# Reading an antibody interface on a HicB-like antitoxin

The surface this antibody covers runs from the face of several strands, across neighbouring loops, to one side of a helix. It belongs to a bacterial protein containing a HicB-like antitoxin domain, and it mixes charged, polar and hydrophobic side chains.

Target sequence: MLKNLDRVKVVLKNGEDGYILAECPSIPGCRSQGKTRAEAITNIREAAELCLDVRRGEGWPLFEEPHTPIDPRADVIELEL

Starting antibody Fv: VH: QVQLQESGPGLVKPSETLSLTCTVSGFSMTKYEVHWVRQAPGKGLEWLGVILGSGGTTYNTPFTSRLTISVDTSKNQFSLKLSSVTAADTAVYYCARDFVGSLDHWGQGTLVTVSS VL: EIVLTQSPDFQSVTPKEKVTITCRASQSVNSLLHWYQQKPDQSPKLLIKHTKYLDSGIPSRFSGSGSGTDFTLTINSLEAEDAATYYCQQSLWFTWTFGQGTKLEIK

The predicted pose of the binder on its target:
Amino acid sequence: MLKNLDRVKVVLKNGEDGYILAECPSIPGCRSQGKTRAEAITNIREAAELCLDVRRGEGWPLFEEPHTPIDPRADVIELEL
Amino acid sequence: QVQLQESGPGLVKPSETLSLTCTVSGFSMTKYEVHWVRQAPGKGLEWLGVILGSGGTTYNTPFTSRLTISVDTSKNQFSLKLSSVTAADTAVYYCARDFVGSLDHWGQGTLVTVSS
Amino acid sequence: EIVLTQSPDFQSVTPKEKVTITCRASQSVNSLLHWYQQKPDQSPKLLIKHTKYLDSGIPSRFSGSGSGTDFTLTINSLEAEDAATYYCQQSLWFTWTFGQGTKLEIK
């Protein structure tokens, strides 16, 4: 069920096993990974949709304002949901 | 009913590989991830790692060269292998289900003793 | 690595007292801080998830608060069965950590 077309930040970084790690800081617990950057972005979108469905079902706030401990050297993109 | 149960040998010799399985039921292995956590006797909880649905793994830093976590969906099992063990690896080993960043269901744990 | 430091390590407490346990993170973990109770010879049990939300079946005398780096678990009127070791855990990134634990005993 699509809500607002909100933009969320996704933080990407290299994992130790060669996978690309992804996390969405404004959706607590939303993380995924992929073998490539493009795959990680696809997978984090799916993870975000699942996390939002869980939070909606529990009656929790869908988003939380991230405190800004994002590494300034981090690879950050914006993702429309 | 969500259930997790660890199993494996209780005694492992130094320098060998510790090998455990976690058999799960009552939840989707494609929707929920399972983490491994251990606890040395009298000590605190130590997170070991996780395998994600994509097949990638994340391990706690001290274990990156020795730890392998894998999954066999046909058997409803997660597996842990820890190579080159020493007495410091003696611990109760747990598997636990991830619910949006918290571990909401835990197995009973299995004690593994590393001794000659 | 995000280090979680609990305080105190140990506390001997009297029933009916209010007990406060703190967890300090070496960097912000936003709201991704969770609390567990472990009784002797048992698996850990989730008490509080995401800073302040009680897990199902947890008595309301337990509460959590905080944000960022400073978090508190409160037991408002201690009961004898609350004697246990308590752990905080953060899940901000892929590498999770636990605090060192706080042991509560009954006087």
């Amino acid at each position: 069920m699509l809500k607002n077309l909100d933009r969320v930040k996704v933080v990407l970084k290299n994992g130790e096993d060669g996978y690309i790690l992804a996390e969405c800081p404004s959706i607590p617990g939303c993380r995924s990974q992929g073998k490539t950057r493009a795959e990680a972005i696809t997978n984090i979108r799916e993870a975000a949709e699942l996390c939002l469905d869980v939070r909606r079902g529990e009656g929790w706030p869908l988003f939380e304002e991230p405190h800004t401990p994002i590494d300034p050297r981090a690879d950050v993109i914006e993702l429309e949901l | 009913q969500v259930q997790l149960q660890e199993s494996g040998p209780g005694l492992v010799k130094p320098s060998e590989t510790l090998s455990l399985t976690c058999t799960v039921s009552g939840f989707s292995m494609t929707k929920y991830e399972v983490h491994w956590v251990r606890q040395a006797p009298g000590k605190g909880l130590e997170w070991l790692g996780v395998i994600l649905g994509s097949g990638g793994t994340t391990y706690n830093t001290p274990f990156t060269s020795r730890l392998t976590i894998s999954v066999d969906t046909s058997k409803n099992q997660f597996s842990l292998k820890l190579s080159s063990v020493t007495a410091a690896d003696t611990a109760v080993y747990y598997c636990a289900r991830d619910f949006v960043g918290s571990l909401d269901h835990w197995g009973q744990g299995t004690l593994v003793t590393v001794s000659s | 690595e995000i280090v979680l430091t609990q305080s105190p390590d140990f506390q001997s407490v009297t029933p009916k007292e209010k007990v406060t346990i703190t967890c300090r993170a070496s960097q912000s973990v936003n709201s991704l801080l969770h609390w567990y109770q472990q009784k002797p010879d048992q698996s850990p049990k989730l008490l509080i998830k995401h800073t302040k939300y009680l897990d199902s079946g947890i008595p309301s005398r337990f509460s959590g608060s905080g944000s960022g780096t400073d978090f508190t678990l409160t037991i408002n009127s201690l009961e004898a069965e609350d004697a246990a070791t308590y752990y905080c855990q953060q899940s901000l990134w892929f590498t999770w950590t636990f605090g060192q634990g706080t042991k509560l005993e009954i006087k």

HC and LC mark residues of the antibody's heavy and light chains, and residues with neither label belong to the target. Numbering is sequential along each chain. Every structure and binding change here comes from a computational model, and none has been measured. Each mutant is made from, and compared with, the best design so far, called the incumbent.

## 1. HC L52F

Can you tell me whether HC L52F improves or worsens binding? It is predicted to improve it.

In CDR-H2, the leucine rests against Q33. Phenylalanine keeps that contact and extends along the strand to S32 and R31, so its broad ring probably covers this surface better. The mutant becomes the incumbent.

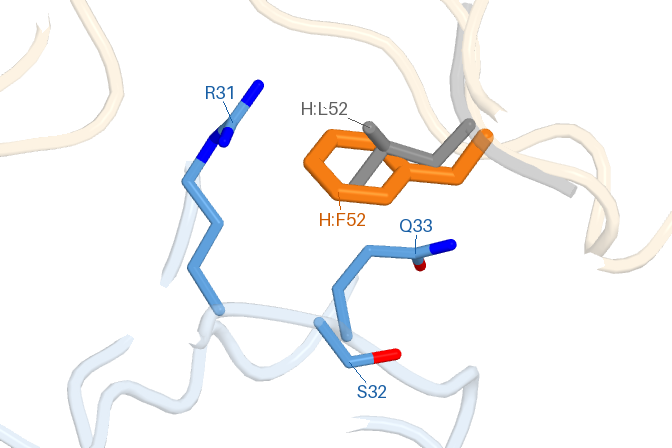
HC L52F beside R31, S32 and Q33, with the old side chain in gray, the new one in orange and target residues in blue. In every panel, a dashed line is a polar contact in that particular model; a bond that most other predictions lack is treated as absent in the text.

## 2. HC V100I

True or false: would HC V100I outperform the incumbent? True, and by a large predicted margin.

This CDR-H3 valine touches only V54 on the helix. Isoleucine, one carbon larger, also reaches C51 and W60, apparently filling a hydrophobic space. Elsewhere, HC S54 gains a backbone hydrogen bond to Y19. The incumbent now carries HC L52F + HC V100I.

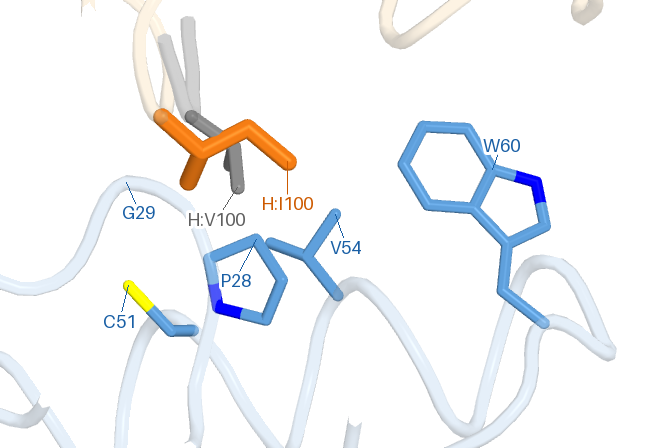
HC V100I with target residues C51, V54 and W60.

## 3. LC N30T

Is LC N30T harmful or helpful to the complex? Very harmful, the model says.

The CDR-L1 asparagine lies against P66 and hydrogen-bonds to the backbone of H67. Threonine touches H67 but makes neither original interaction, and LC S28 loses its own hold on H67. The shorter, branched side chain probably cannot reach where the amide does. The incumbent stays.

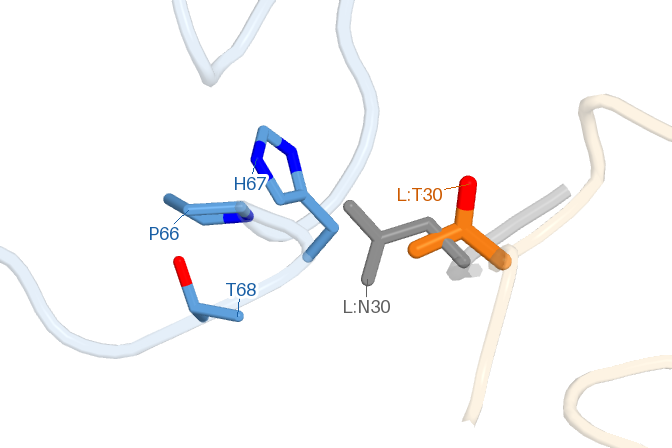
LC N30T with target residues P66, H67 and T68.

## 4. HC S54M

True or false: would HC S54M boost affinity? False; predicted affinity goes down.

Methionine preserves this CDR-H2 position's backbone hydrogen bond to Y19 and adds contact with Q33. However, HC F52 loses R31 and HC Y32 loses L50. The added bulk may shift the heavy chain enough to cost more than it gains, and serine is retained.

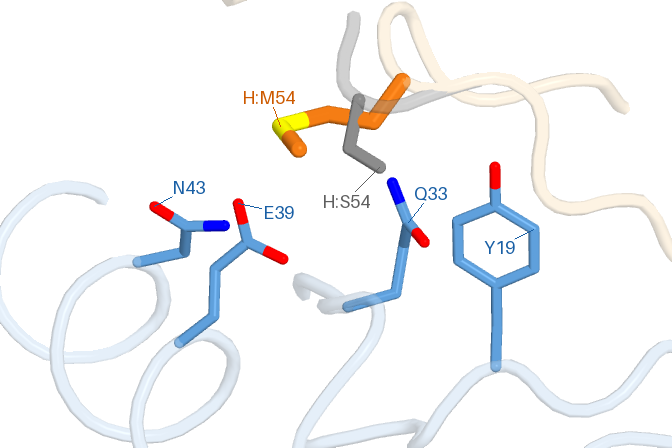
HC S54M with target residues Y19, Q33, E39 and N43.

## 5. HC G55M + HC G56Y + LC Y53S

Could HC G55M + HC G56Y + LC Y53S weaken the interaction? Yes, it is expected to weaken it greatly.

In the incumbent, both CDR-H2 glycines graze Y19, while LC Y53 in CDR-L2 leans on W60. The mutant cannot be placed reliably on the target, so its contacts are unknown. Crowding in CDR-H2 and lost aromatic packing are both plausible causes. Nothing carries forward.

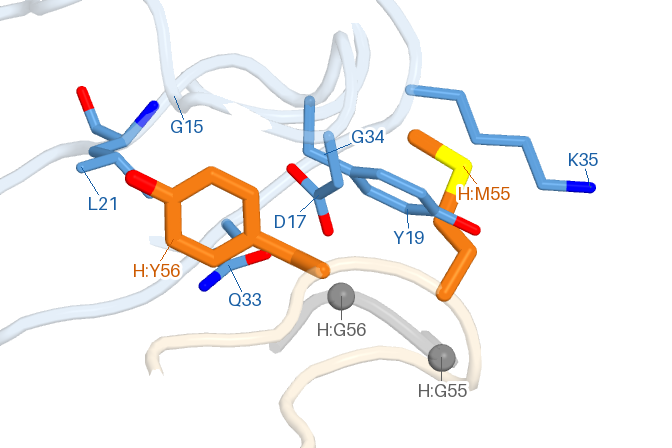
HC G55M and HC G56Y near D17, Y19 and Q33, with the mutant laid onto the earlier design's pose.

## 6. HC G56Y + LC N30F + LC F94G

Does HC G56Y + LC N30F + LC F94G help or hurt? It hurts predicted binding badly.

A large ring replaces the glycine near D17, Y19 and Q33. The mutant also gives up the amide that bonds to H67 and the CDR-L3 ring that covers L21 and R31. Again no trustworthy bound structure emerges, so we cannot apportion blame, and the incumbent holds.

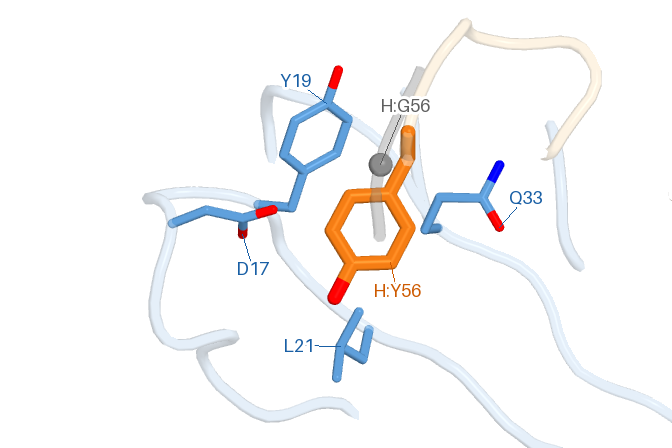
HC G56Y with target residues D17, Y19, L21 and Q33.

## 7. HC H35D

Can you tell me whether HC H35D improves or worsens binding? It worsens it sharply in the model.

The CDR-H1 histidine only brushes R31. An acid near arginine sounds attractive, but the aspartate makes no stable target contact. Although some light-chain contacts appear, HC T57 loses its backbone bond to D17 and HC Y32 leaves L50. Histidine may support the binding loops from beneath, and it stays.

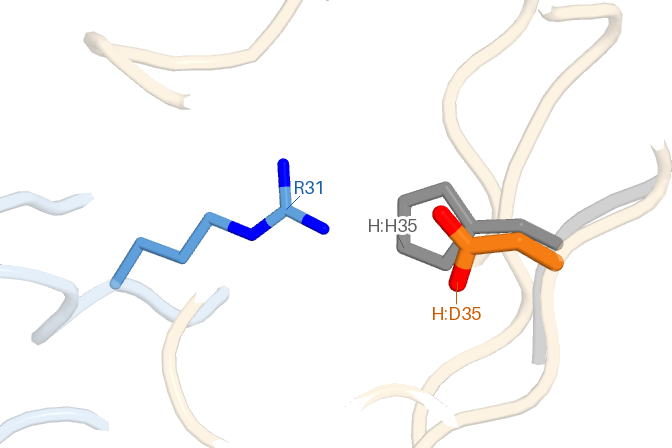
HC H35D with target residue R31.

## 8. LC W96Q

True or false: would LC W96Q outperform the incumbent? False; it is predicted to underperform.

This CDR-L3 tryptophan lies against R31, which glutamine hardly reaches. R31 gains a salt bridge with HC E33 and a backbone hydrogen bond with LC W93, but LC S28 lets go of H67. A neutral amide seems to offer too little in exchange for the ring. The incumbent is unchanged.

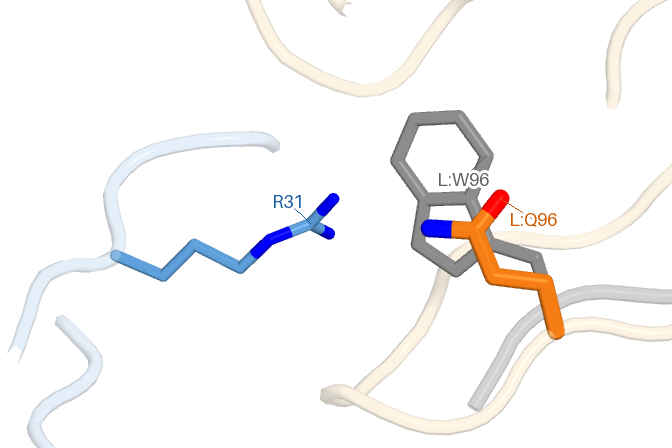
LC W96Q with target residue R31.

## 9. HC T57K + LC W93D + LC F94M

Is HC T57K + LC W93D + LC F94M harmful or helpful? It is computed to be very harmful.

In CDR-H2, lysine trades threonine's hydrogen bonds to D17 for a salt bridge. In CDR-L3, aspartate abandons tryptophan's contact with E23 and scarcely meets R31, while methionine still covers L21 and R31. Lost hydrogen bonds or an acid near E23 could be responsible, but neither is tested alone. The set is dropped.

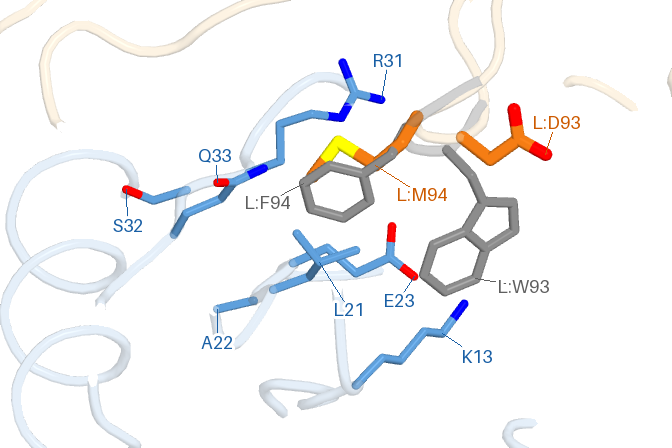
LC W93D and LC F94M with target residues including L21, E23 and R31.

## 10. HC S54G

True or false: would HC S54G boost affinity? False; predicted affinity stays about level.

The backbone hydrogen bond to Y19 survives, suggesting that serine's side chain contributes little. Taken with the methionine result, this position seems to prefer a small residue. A tie leaves the incumbent in place.

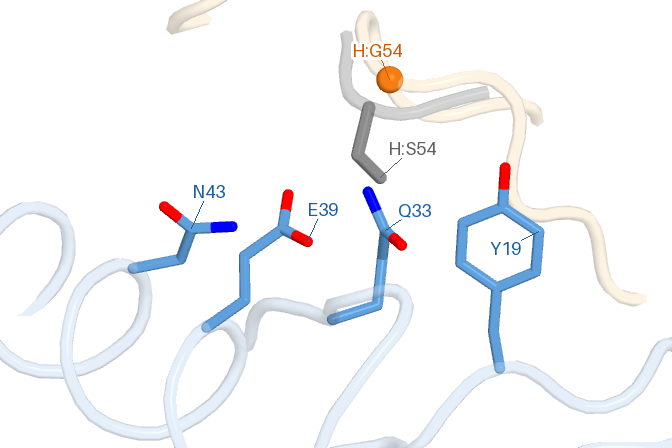
HC S54G with target residues Y19, Q33, E39 and N43.

## 11. HC G56I + HC T57H + LC W93T

Could HC G56I + HC T57H + LC W93T weaken the interaction? Yes, the predicted loss is large.

Isoleucine presses against Y19, Q33 and G34, where glycine made little contact. But histidine forfeits the hydrogen bonds to D17, LC T93 loses E23, and HC S54 no longer bonds to Y19. The new contacts apparently cannot make up for disturbed anchors, and the mutant is set aside.

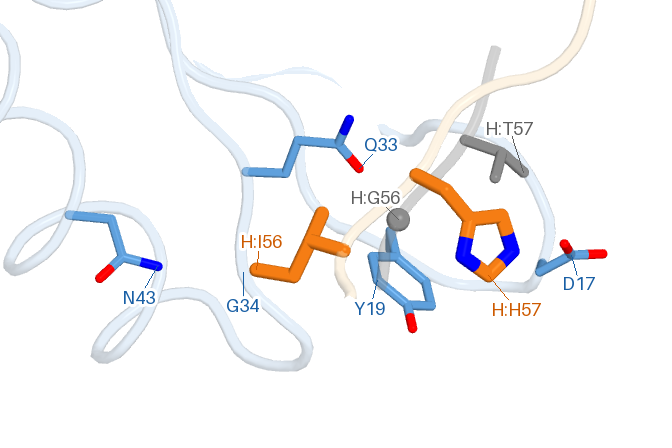
HC G56I and HC T57H with target residues D17, Y19, Q33 and G34.

## 12. LC L32I

Does LC L32I help or hurt? It hurts a great deal, according to the model.

Both isomers touch P28 from CDR-L1, and nearby LC N30 shifts its packing from P66 to H67. These small differences do not explain so large a loss. Leucine remains.

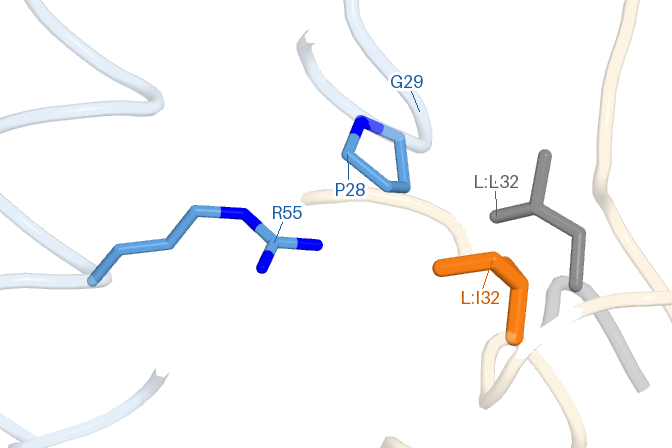
LC L32I with target residues P28, G29 and R55.

## 13. HC G55W

Can you tell me whether HC G55W improves or worsens binding? Predicted binding is far worse.

Tryptophan only skims Y19, as glycine does. Meanwhile its neighbours HC S54 and HC T57 lose their backbone bonds to Y19 and D17, and HC F52 loses S32. CDR-H2 probably relies on glycine's small size or backbone freedom here. The incumbent stands.

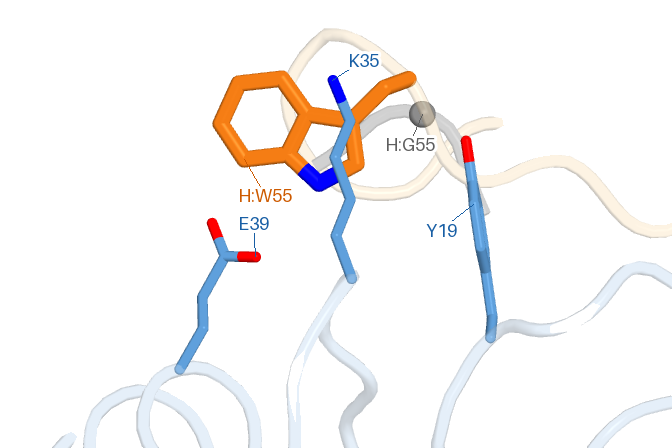
HC G55W with target residues Y19, K35 and E39.

## 14. HC D98Q + LC H50Y + LC W96D

True or false: would HC D98Q + LC H50Y + LC W96D outperform the incumbent? False; it is expected to underperform.

LC D96 replaces ring contact with a salt bridge to R31, and HC E33 also pairs with that arginine. In CDR-H3, however, glutamine reduces aspartate's salt bridge with R31 to a hydrogen bond. The CDR-L2 tyrosine keeps histidine's contacts with P28 and W60, while HC I100 loses W60. The losses may outweigh the new charge pairing, and none of these mutations is kept.

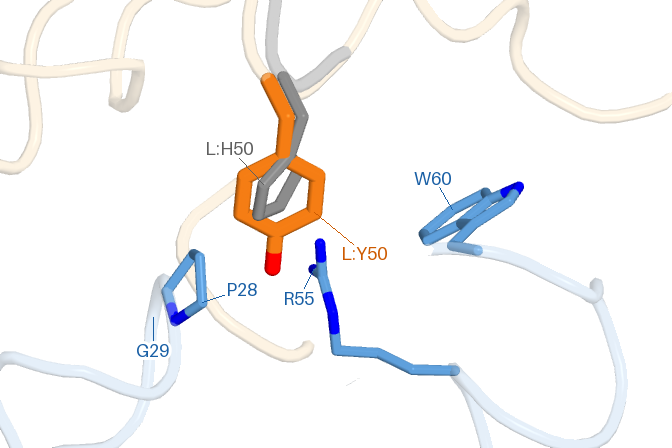
LC H50Y with target residues P28, G29, R55 and W60.

## 15. HC S54G + LC W93G + LC W96E

Is HC S54G + LC W93G + LC W96E harmful or helpful? It is predicted to be helpful.

LC E96 exchanges tryptophan's packing for a salt bridge to R31. HC E33 joins in, and this time HC D98 keeps its own bridge. LC G93 gives up E23 but makes a backbone hydrogen bond to R31, while LC F94 spreads onto A22 and E23. HC G54 still bonds to Y19.

Because HC S54G is neutral alone, the gain probably comes from the CDR-L3 pair, whose separate effects are unknown. This mutant becomes the incumbent.

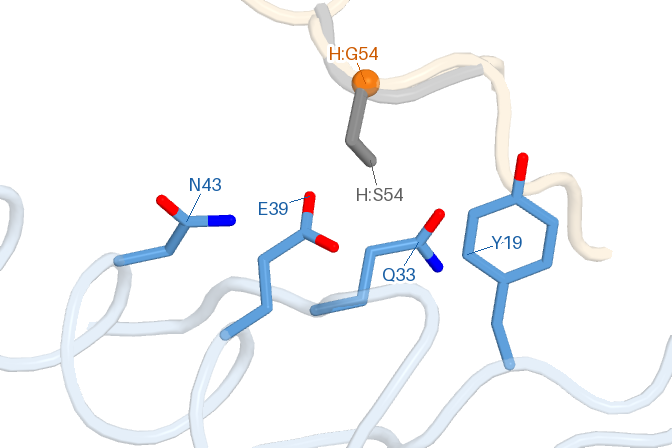
HC S54G in the combined mutant, with target residues Y19, Q33, E39 and N43.

## What does this target want?

The best design overall carries HC L52F + HC S54G + HC V100I + LC W93G + LC W96E. Its predicted binding is far better than the starting antibody's, and its interface is modelled with confidence.

Final sequences: VH: QVQLQESGPGLVKPSETLSLTCTVSGFSMTKYEVHWVRQAPGKGLEWLGVIFGGGGTTYNTPFTSRLTISVDTSKNQFSLKLSSVTAADTAVYYCARDFIGSLDHWGQGTLVTVSS VL: EIVLTQSPDFQSVTPKEKVTITCRASQSVNSLLHWYQQKPDQSPKLLIKHTKYLDSGIPSRFSGSGSGTDFTLTINSLEAEDAATYYCQQSLGFTETFGQGTKLEIK

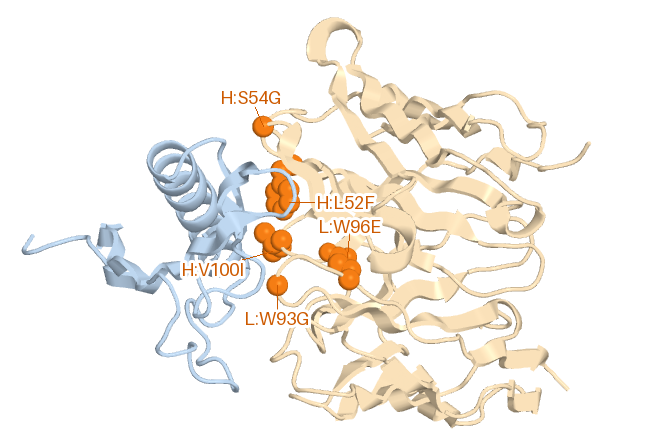
The whole final complex, with the target in pale blue, the antibody in pale orange and side chains that differ from the start as orange spheres.

The predictions favor surrounding R31 with acids that can reach it, at HC 33, HC 98 and LC 96, with the last tested successfully as glutamate alongside glycine at LC 93. They favor phenylalanine at HC 52 and LC 94 over the strands, and isoleucine at HC 100, beside HC F99, against the hydrophobic side of the helix.

Around that core, they favor keeping HC T57 bonded to D17, LC N30 bonded to H67 and a small residue at HC 54 beside Y19. LC L32 covers P28, while LC K49, LC H50 and LC Y53 gather around W60.

They disfavor bulk at HC 54 and HC 55, and possibly at HC 56, which changes only in combinations. They also disfavor aspartate at HC 35, glutamine at LC 96, and the seemingly mild swaps to threonine at LC 30 and isoleucine at LC 32.